A minibinder against a short-subunit dehydrogenase

A phenylalanine on a helix of the target lay among four side chains of the starting binder, a proline, an alanine, a tyrosine and an arginine. The target was a short-subunit dehydrogenase involved in D-alanine esterification of teichoic acids, and the binder a miniprotein of 66 residues. Every structure and binding effect described here was computed, not measured.

Target sequence: MLRGGNQILITGGATGIGLELAKLFVADGNQVAICGRDRDRLEAANHSVPQLRTIVADISKEDDRQRLRETMDAELPNLNVLINNAGTLKVCDLTDPAYLLQLQNEIATNFFGPLSLTAICFPDFRLNRARWS

Starting binder: MPKIVGPLAVAVFDGKIILYYRDENGNLHVETYDVKKEKDISIKSIAEAVKKVLKDISPENVVYRR

Backbone model:
């Protein structure tokens, strides 16, 4: 089995753990795309590692997930690894009067977005709830 | 033992790594690794977990999406 030659998408890959994973997989000879909401951080990541493909996308939004899939179909048509790393580092700020909106955004980013993106990229992973063990 | 086929989906969340892949019979496998035991989430630990699953997937079973 080849350690390189995979096509990989990493969400939240412009900083932190996601960027370091992207660097490691590029060094192993994989084709790596990263996505995130912050264009400036994606541009900085591409300057640091020119081999990275960068895509501005908010995975909590359906239109962005669809455009991300279309970009991947065009640029990395043999995508075989999806790393859902995007998420907010804030848990909950109970003193914030907009707590419910903050919670909704965290749920969309941490759970709904990643699940929907997985289903879009790998349709055979669509799950019936009764199949979880 | 059924062969493992691609693709590989990974979730990195709250000190856990969750891997999703199918076997040749269509059954979904879910593997969870807890990296919190080491106090620091190591990028090396996450990369090793992903590489381990990629090594277990046979090259003829790593199917290009068309």
């Amino acid at each position: 089995m080849l350690r390189g030659g995979n096509q990989i998408l990493i969400t939240g890959g412009a900083t932190g753990i996601g960027l370091e994973l992207a660097k490691l997989f590029v060094a192993d000879g994989n084709q790596v795309a990263i996505c995130g909401r912050d264009r400036d951080r994606l541009e900085a990541a591409n300057h640091s590692v020119p081999q990275l493909r960068t895509i501005v996308a908010d995975i909590s939004k359906e239109d962005d997930r669809q455009r991300l899939r279309e970009t991947m179909d065009a640029e990395l048509p043999n995508l075989n690894v999806l790393i859902n790393n995007a998420g907010t580092l804030k848990v909950c700020d109970l003193t914030d009067p907009a707590y419910l909106l903050q919670l909704q955004n965290e749920i969309a980013t941490n759970f709904f977005g990643p699940l929907s993106l997985t289903a879009i990229c790998f349709p055979d992973f669509r799950l019936n709830r009764a199949r979880w063990s | 033992m059924p062969k493992i086929v691609g693709p590989l989906a990974v979730a990195v969340f709250d000190g856990k790594i969750i891997l999703y892949y199918r076997d040749e019979n269509g059954n979904l496998h879910v593997e969870t690794y807890d990296v919190k035991k080491e106090k620091d989430i190591s990028i090396k630990s996450i990369a090793e977990a992903v590489k381990k699953v990629l090594k277990d997937i046979s090259p003829e079973n790593v199917v290009y999406r068309r």

The binder's first strand paired with the target backbone at Asn80, Leu82 and Asn84, while its helix lay along the target helix bearing Leu21 and Phe25. Each mutant was made from the running best, initially this design. All substitutions were in the binder, and the partners named for them belong to the target.

The first mutant combined A9W, I43L and Y64Q. Strand residue Ala9 had touched Phe122 and Phe125, helix residue Ile43 had met Ile17, Glu20 and Leu24, and loop residue Tyr64 had no regular partner. Compared with the running best, the mutant was predicted to reduce affinity and was dropped. No reliable complex emerged. Tryptophan may have been too bulky for position 9, though its effect was not isolated.

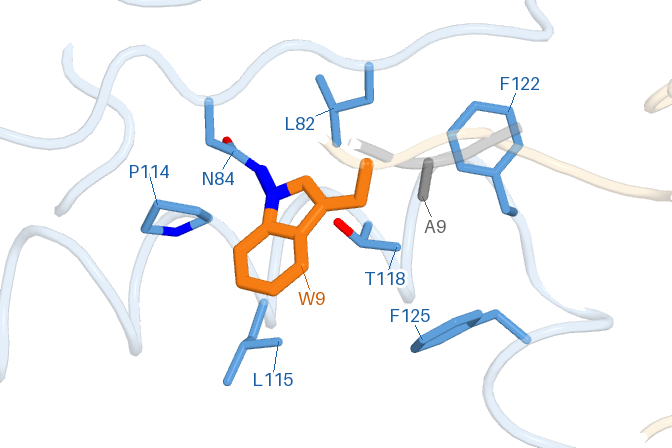
A9W near target Thr118, Phe122 and Phe125, with the old side chain gray, the new one orange and target residues blue. Each close-up shows one of several predicted models, with close polar atoms joined by dashes; only those that persist from model to model count as bonds in the text.

P7D and R22L replaced a loop proline resting on Asn80, Phe122 and Phe125, and a second-strand arginine that touched Phe125 and hydrogen-bonded to the Asp124 backbone. Bearing both, the binder was predicted to bind less strongly, and they were discarded. It could not be placed with confidence, perhaps because aspartate is costly to strip of water beside aromatic rings.

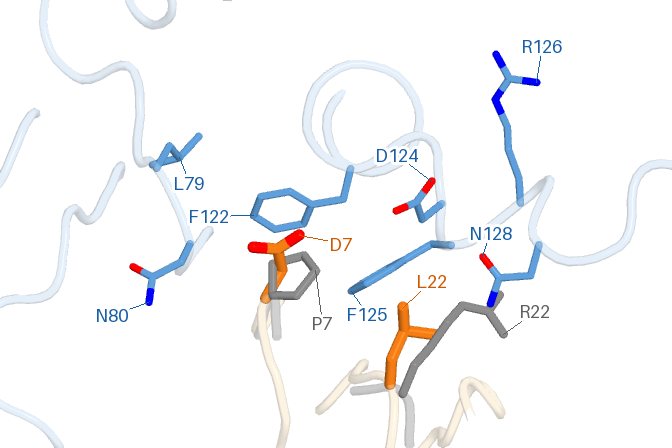
P7D and R22L near target Asn80, Phe122, Asp124 and Phe125.

A9V altered the alanine facing Phe122 and Phe125, while K44L in the helix and S58L in a loop replaced residues without lasting contacts. For this variant, predicted binding strength grew, and it became the running best. The binder shifted, Val9 added Thr118 to its partners, Leu58 met Val81 and Leu44 grazed Glu20. Binder Leu28 also reached target Phe125. Extra buried nonpolar surface probably helped, but the credit could not be divided.

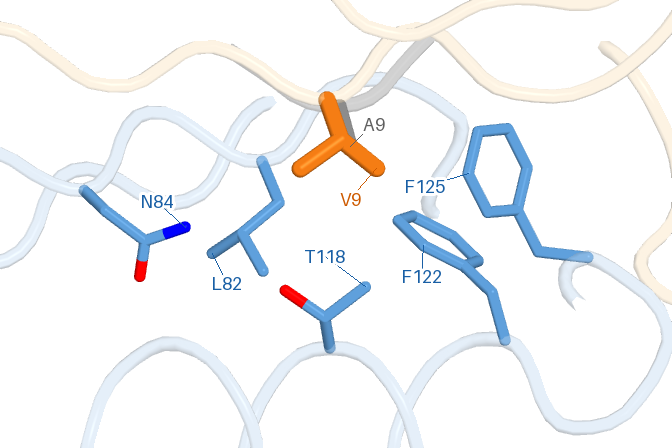
A9V near target Thr118, Phe122 and Phe125.

L8H came with R65Y. Leu8 had lain against Val81 and paired its backbone with Asn80 and Leu82, while loop residue Arg65, near Arg69, had hydrogen-bonded to the Ile120 backbone. The pair was predicted to reduce affinity greatly and was rejected. No dependable pose remained to inspect, so either a polar histidine in the paired strand or loss of the arginine's bond might have been responsible.

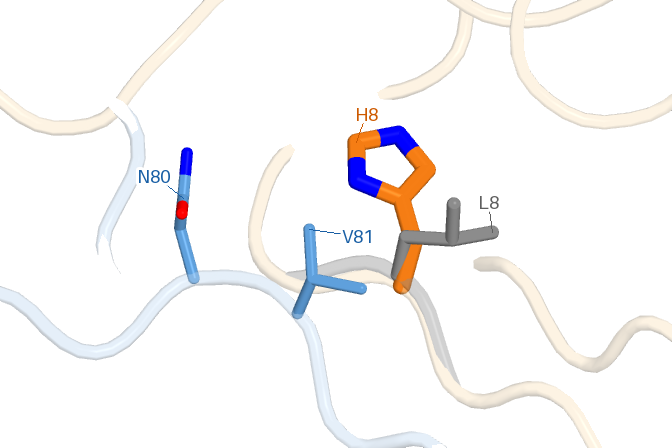
L8H near target Asn80 and Val81.

L8V, Y20R and V50L changed the leucine on Val81, a second-strand tyrosine on Phe125 and a helix valine then on Leu21. With these substitutions, the binder was expected to bind about as strongly, and the running best stood. Val8 kept its backbone bonds but lost Val81, Arg20 touched Phe125 and Leu127, and Leu50 stayed on Leu21. The intact strand pairing may explain this tolerance.

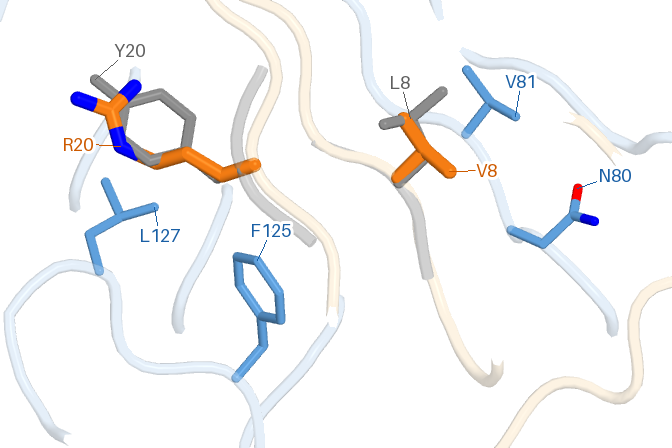
L8V and Y20R near target Val81, Phe125 and Leu127.

L8F enlarged the residue on Val81, and K51I replaced a helix lysine that lay across Leu24 and Phe25 and formed a salt bridge with Asp28. Computed binding strength shrank, and neither was kept. In a shifted pose, Phe8 retained its contacts, while Ile51 gained Leu21 but gave up the salt bridge. Binder Val12 also left target Asn85. The lost charge pair was a plausible cause, as was the larger ring.

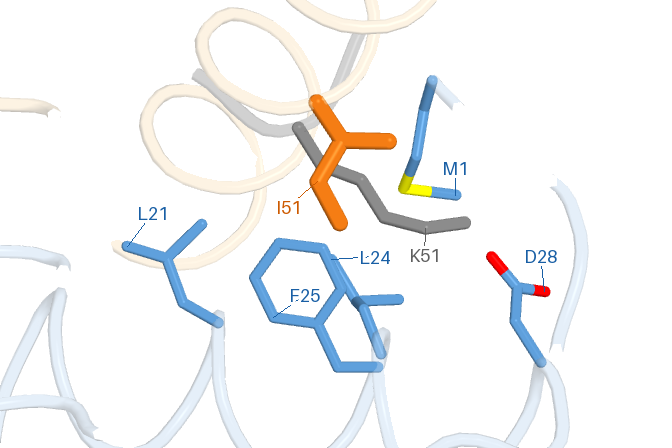
K51I near target Leu21, Leu24, Phe25 and Asp28.

L44V, P59L and Y64F followed. Leu44 had brushed Glu20, loop residue Pro59 had skimmed Asn6 and Asn80, and Tyr64 had leaned on Asn78. The set was predicted to roughly preserve affinity and was not adopted. Val44 settled against Glu20, Leu59 grazed Met1 and Arg3, and Phe64 moved to Asn80, apparently trading peripheral contacts for others of similar worth.

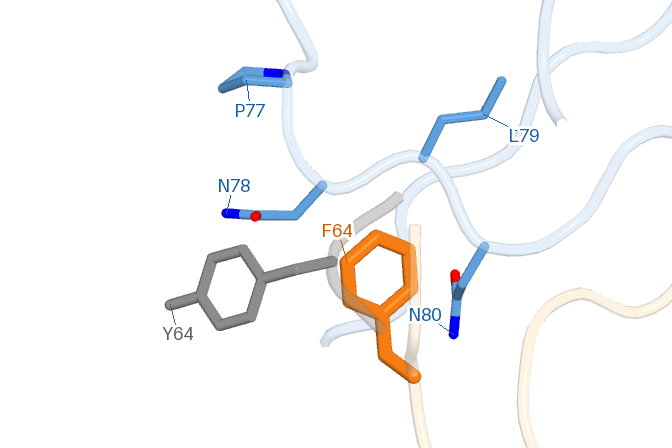
Y64F near target Asn78 and Asn80, with the old binder laid onto the new pose.

I43D and K51R both lay in the helix, where Ile43 had covered Gly16, Ile17 and Glu20, and Lys51 had engaged Leu24, Phe25 and Asp28. Carrying them, the binder was predicted to bind more strongly and became the running best. Arg51 kept Leu24 and the Asp28 salt bridge, Asp43 had no settled partner, and binder Arg66 gained a hydrogen bond to the backbone of target Pro77. The local contacts did not explain the gain, which may have come from an accompanying shift in pose.

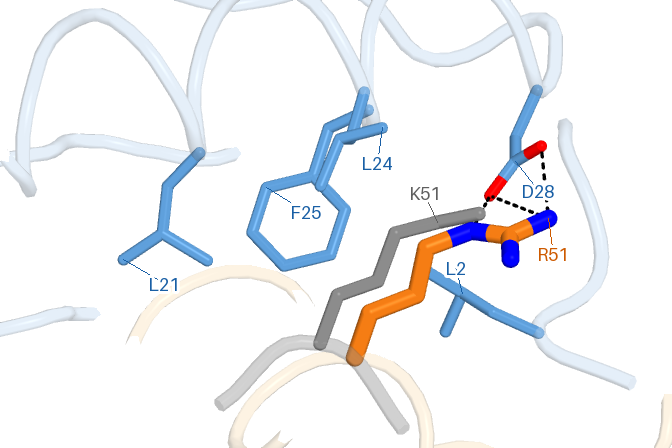
K51R near target Leu24, Phe25 and Asp28.

R22M and Y64N removed an arginine then hydrogen-bonded to the Arg126 backbone and a tyrosine lying on Asn80 and Phe122. For this variant, modelled binding strength fell, and it was set aside. Met22 touched Phe125, Asn64 scarcely reached Asn80, and binder Arg66 lost its bond to target Pro77. Methionine's side chain cannot donate a hydrogen bond, which may have contributed.

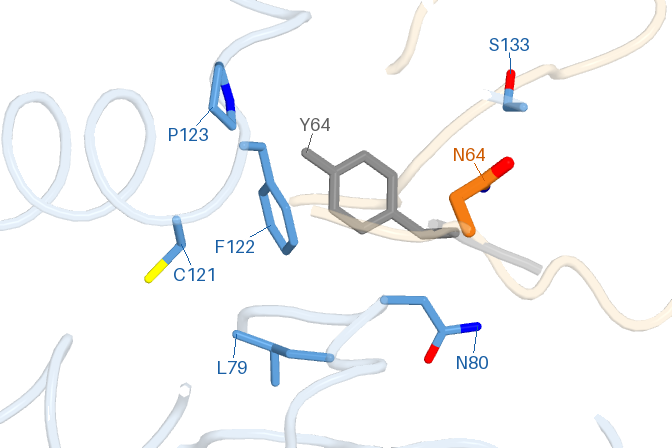
Y64N near target Asn80 and Phe122.

V30I changed a third-strand valine with no regular partner, and L58F a loop leucine by then resting on Leu2. Together they were predicted to leave affinity about the same, so the running best remained. Ile30 stayed out of contact, and Phe58 only brushed Met1 and Leu2, suggesting that the ring found no pocket to fill.

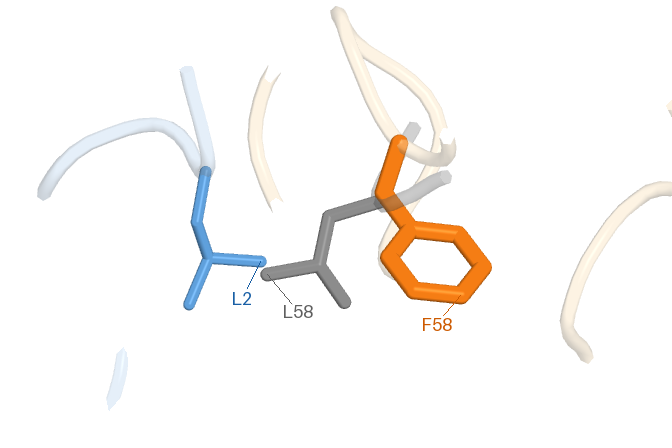
L58F near target Leu2.

N27E altered a third-strand asparagine lacking stable contacts, and V50I the valine on Leu21. With both, the binder was predicted to bind more strongly, and they were carried forward. Glu27 found no partner and Ile50 remained on Leu21, while binder Val12 regained target Asn85 and binder Asp43 met target Gly16 and Ile17. Isoleucine may have seated the helix better, although an effect of the added charge could not be excluded.

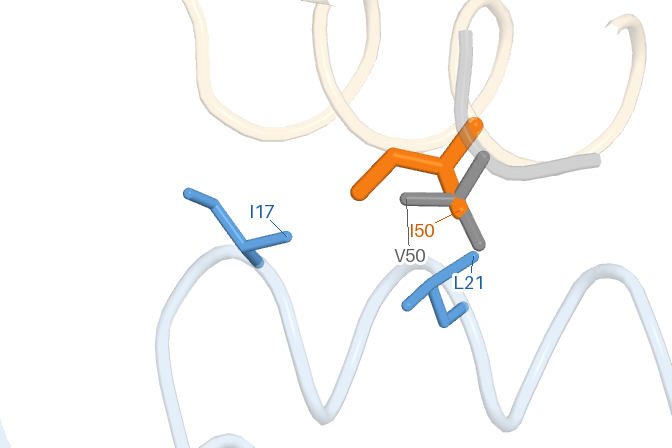
V50I near target Ile17 and Leu21.

V10I changed a strand valine that touched Ile83 and paired with Leu82 and Asn84, while I50W changed the isoleucine on Leu21. Predicted binding strength shrank sharply, and the mutant was discarded. Ile10 kept the same contacts, whereas Trp50 left Leu21 for Ile17. Since valine, leucine and isoleucine had all reached Leu21, an oversized tryptophan was the likelier, though unproven, cause.

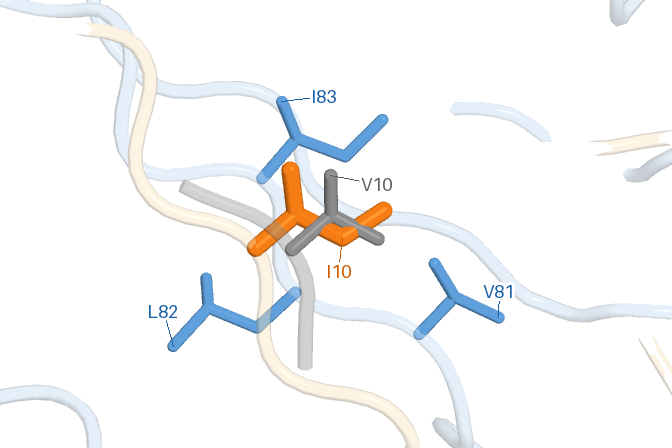
V10I near target Val81, Leu82 and Ile83.

A11E and F13I lay in the first strand, where Ala11 had grazed Asn84 and Phe13 had rested on Leu89. They were predicted to preserve affinity, more or less, and were not retained. Glu11 still only grazed Asn84, and Ile13 kept Leu89, which suggested that this contact did not require an aromatic ring.

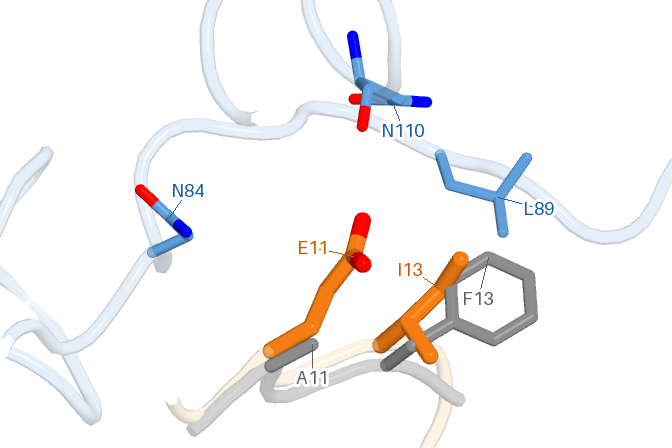
F13I and A11E near target Asn84, Leu89 and Asn110.

E27Y, L44Y and R66V replaced the partnerless Glu27, the leucine on Glu20, and a terminal arginine that formed a salt bridge with Asp73 but sat near the like-charged Arg69. So altered, the binder was expected to bind with little change in strength, and the running best held. Tyr27 made no lasting contact, Tyr44 stayed on Glu20, and Val66 brushed Arg69 and Asp124. Losing both an attraction and a repulsion may have balanced out.

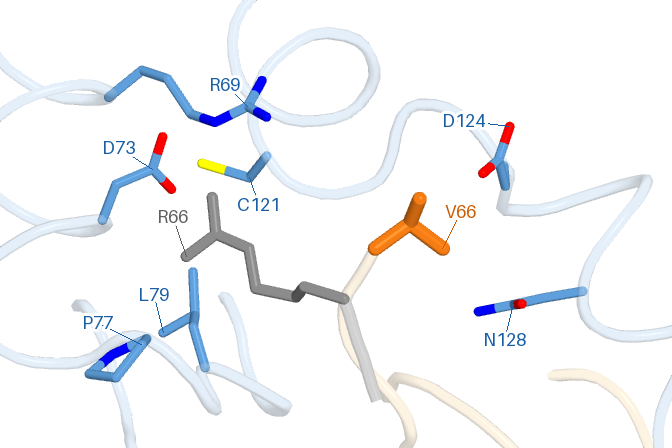
R66V near target Arg69, Asp73 and Asp124.

P59A, E60G and Y64V shortened three loop side chains. Pro59 had skimmed Met1, Glu60 had formed a salt bridge with Arg3, and Tyr64 had covered Asn80 and Phe122. For this variant, computed binding strength persisted at about the same level, and it was not taken up. All three positions lost steady contact with the target, implying that those interactions had contributed little overall.

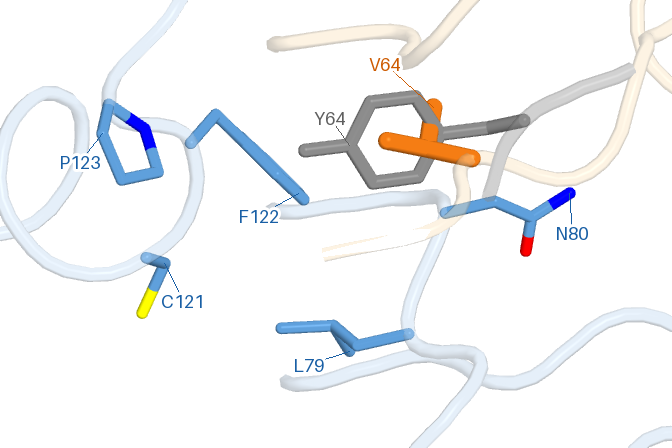
Y64V near target Asn80 and Phe122.

A11E returned alongside E31L and K55I. Ala11 had lightly touched Asn84, Glu31 in the third strand had no regular partner, and Lys55 in the helix had lain against Arg3. The combination was predicted to enhance affinity and was kept. Glu11 now hydrogen-bonded to Asn84, Leu31 stayed out of contact, Ile55 remained on Arg3, and binder Leu54 formed a backbone hydrogen bond with target Met1. Removing a positive charge beside Arg3 plausibly helped. A11E had brought no gain when paired with F13I, so any benefit from it probably depended on context.

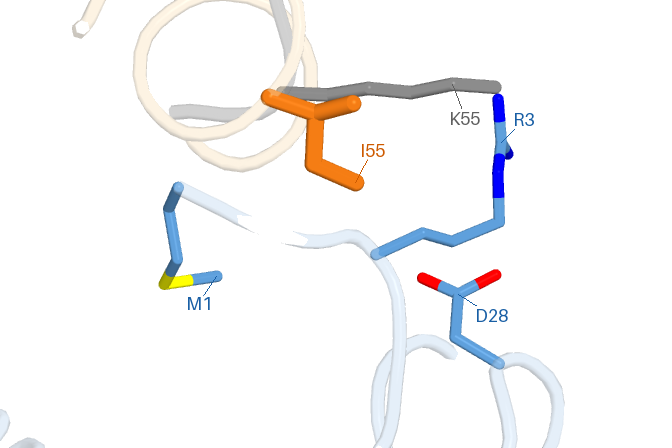
K55I near target Met1, Arg3 and Asp28.

This mutant was the best overall and was predicted to bind far more strongly than the starting design. It carried A9V, A11E, N27E, E31L, I43D, K44L, V50I, K51R, K55I and S58L.

Final binder: MPKIVGPLVVEVFDGKIILYYRDENGELHVLTYDVKKEKDISDLSIAEAIRKVLIDILPENVVYRR

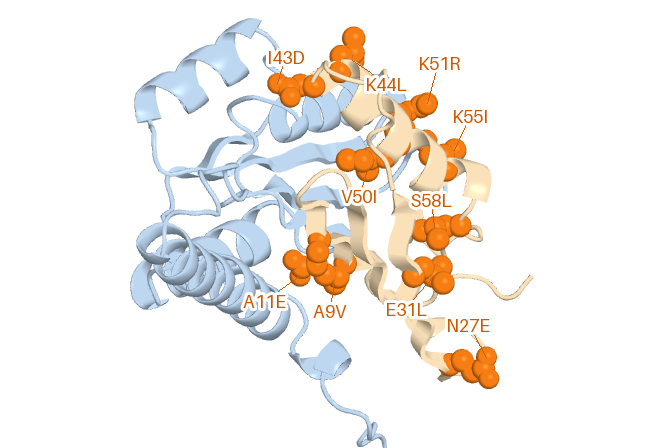
The whole final complex, with the target pale blue, the binder pale orange and side chains that differ from the start as orange spheres.

The predictions favored a binder whose residues 8, 10 and 12 paired with the backbone of target Asn80, Leu82 and Asn84. Modest aliphatic side chains suited this strand, including leucine or valine at 8 and valine at 9, facing target Thr118 and Phe122. Binder Pro7, Tyr20 and Leu28 covered target Phe125. Along the binder helix, the favored arrangement put isoleucine at 50 against target Leu21, a positive residue at 51 opposite target Asp28, and a nonpolar one at 55 beside target Arg3. Binder positions 44, 59, 60 and 66 appeared tolerant.

Because the substitutions came in groups, the warnings remain inferences. The predictions disfavored tryptophan at binder position 9 or 50, histidine or phenylalanine at 8, aspartate at 7, and the loss of Arg22 or of the positive charge at 51.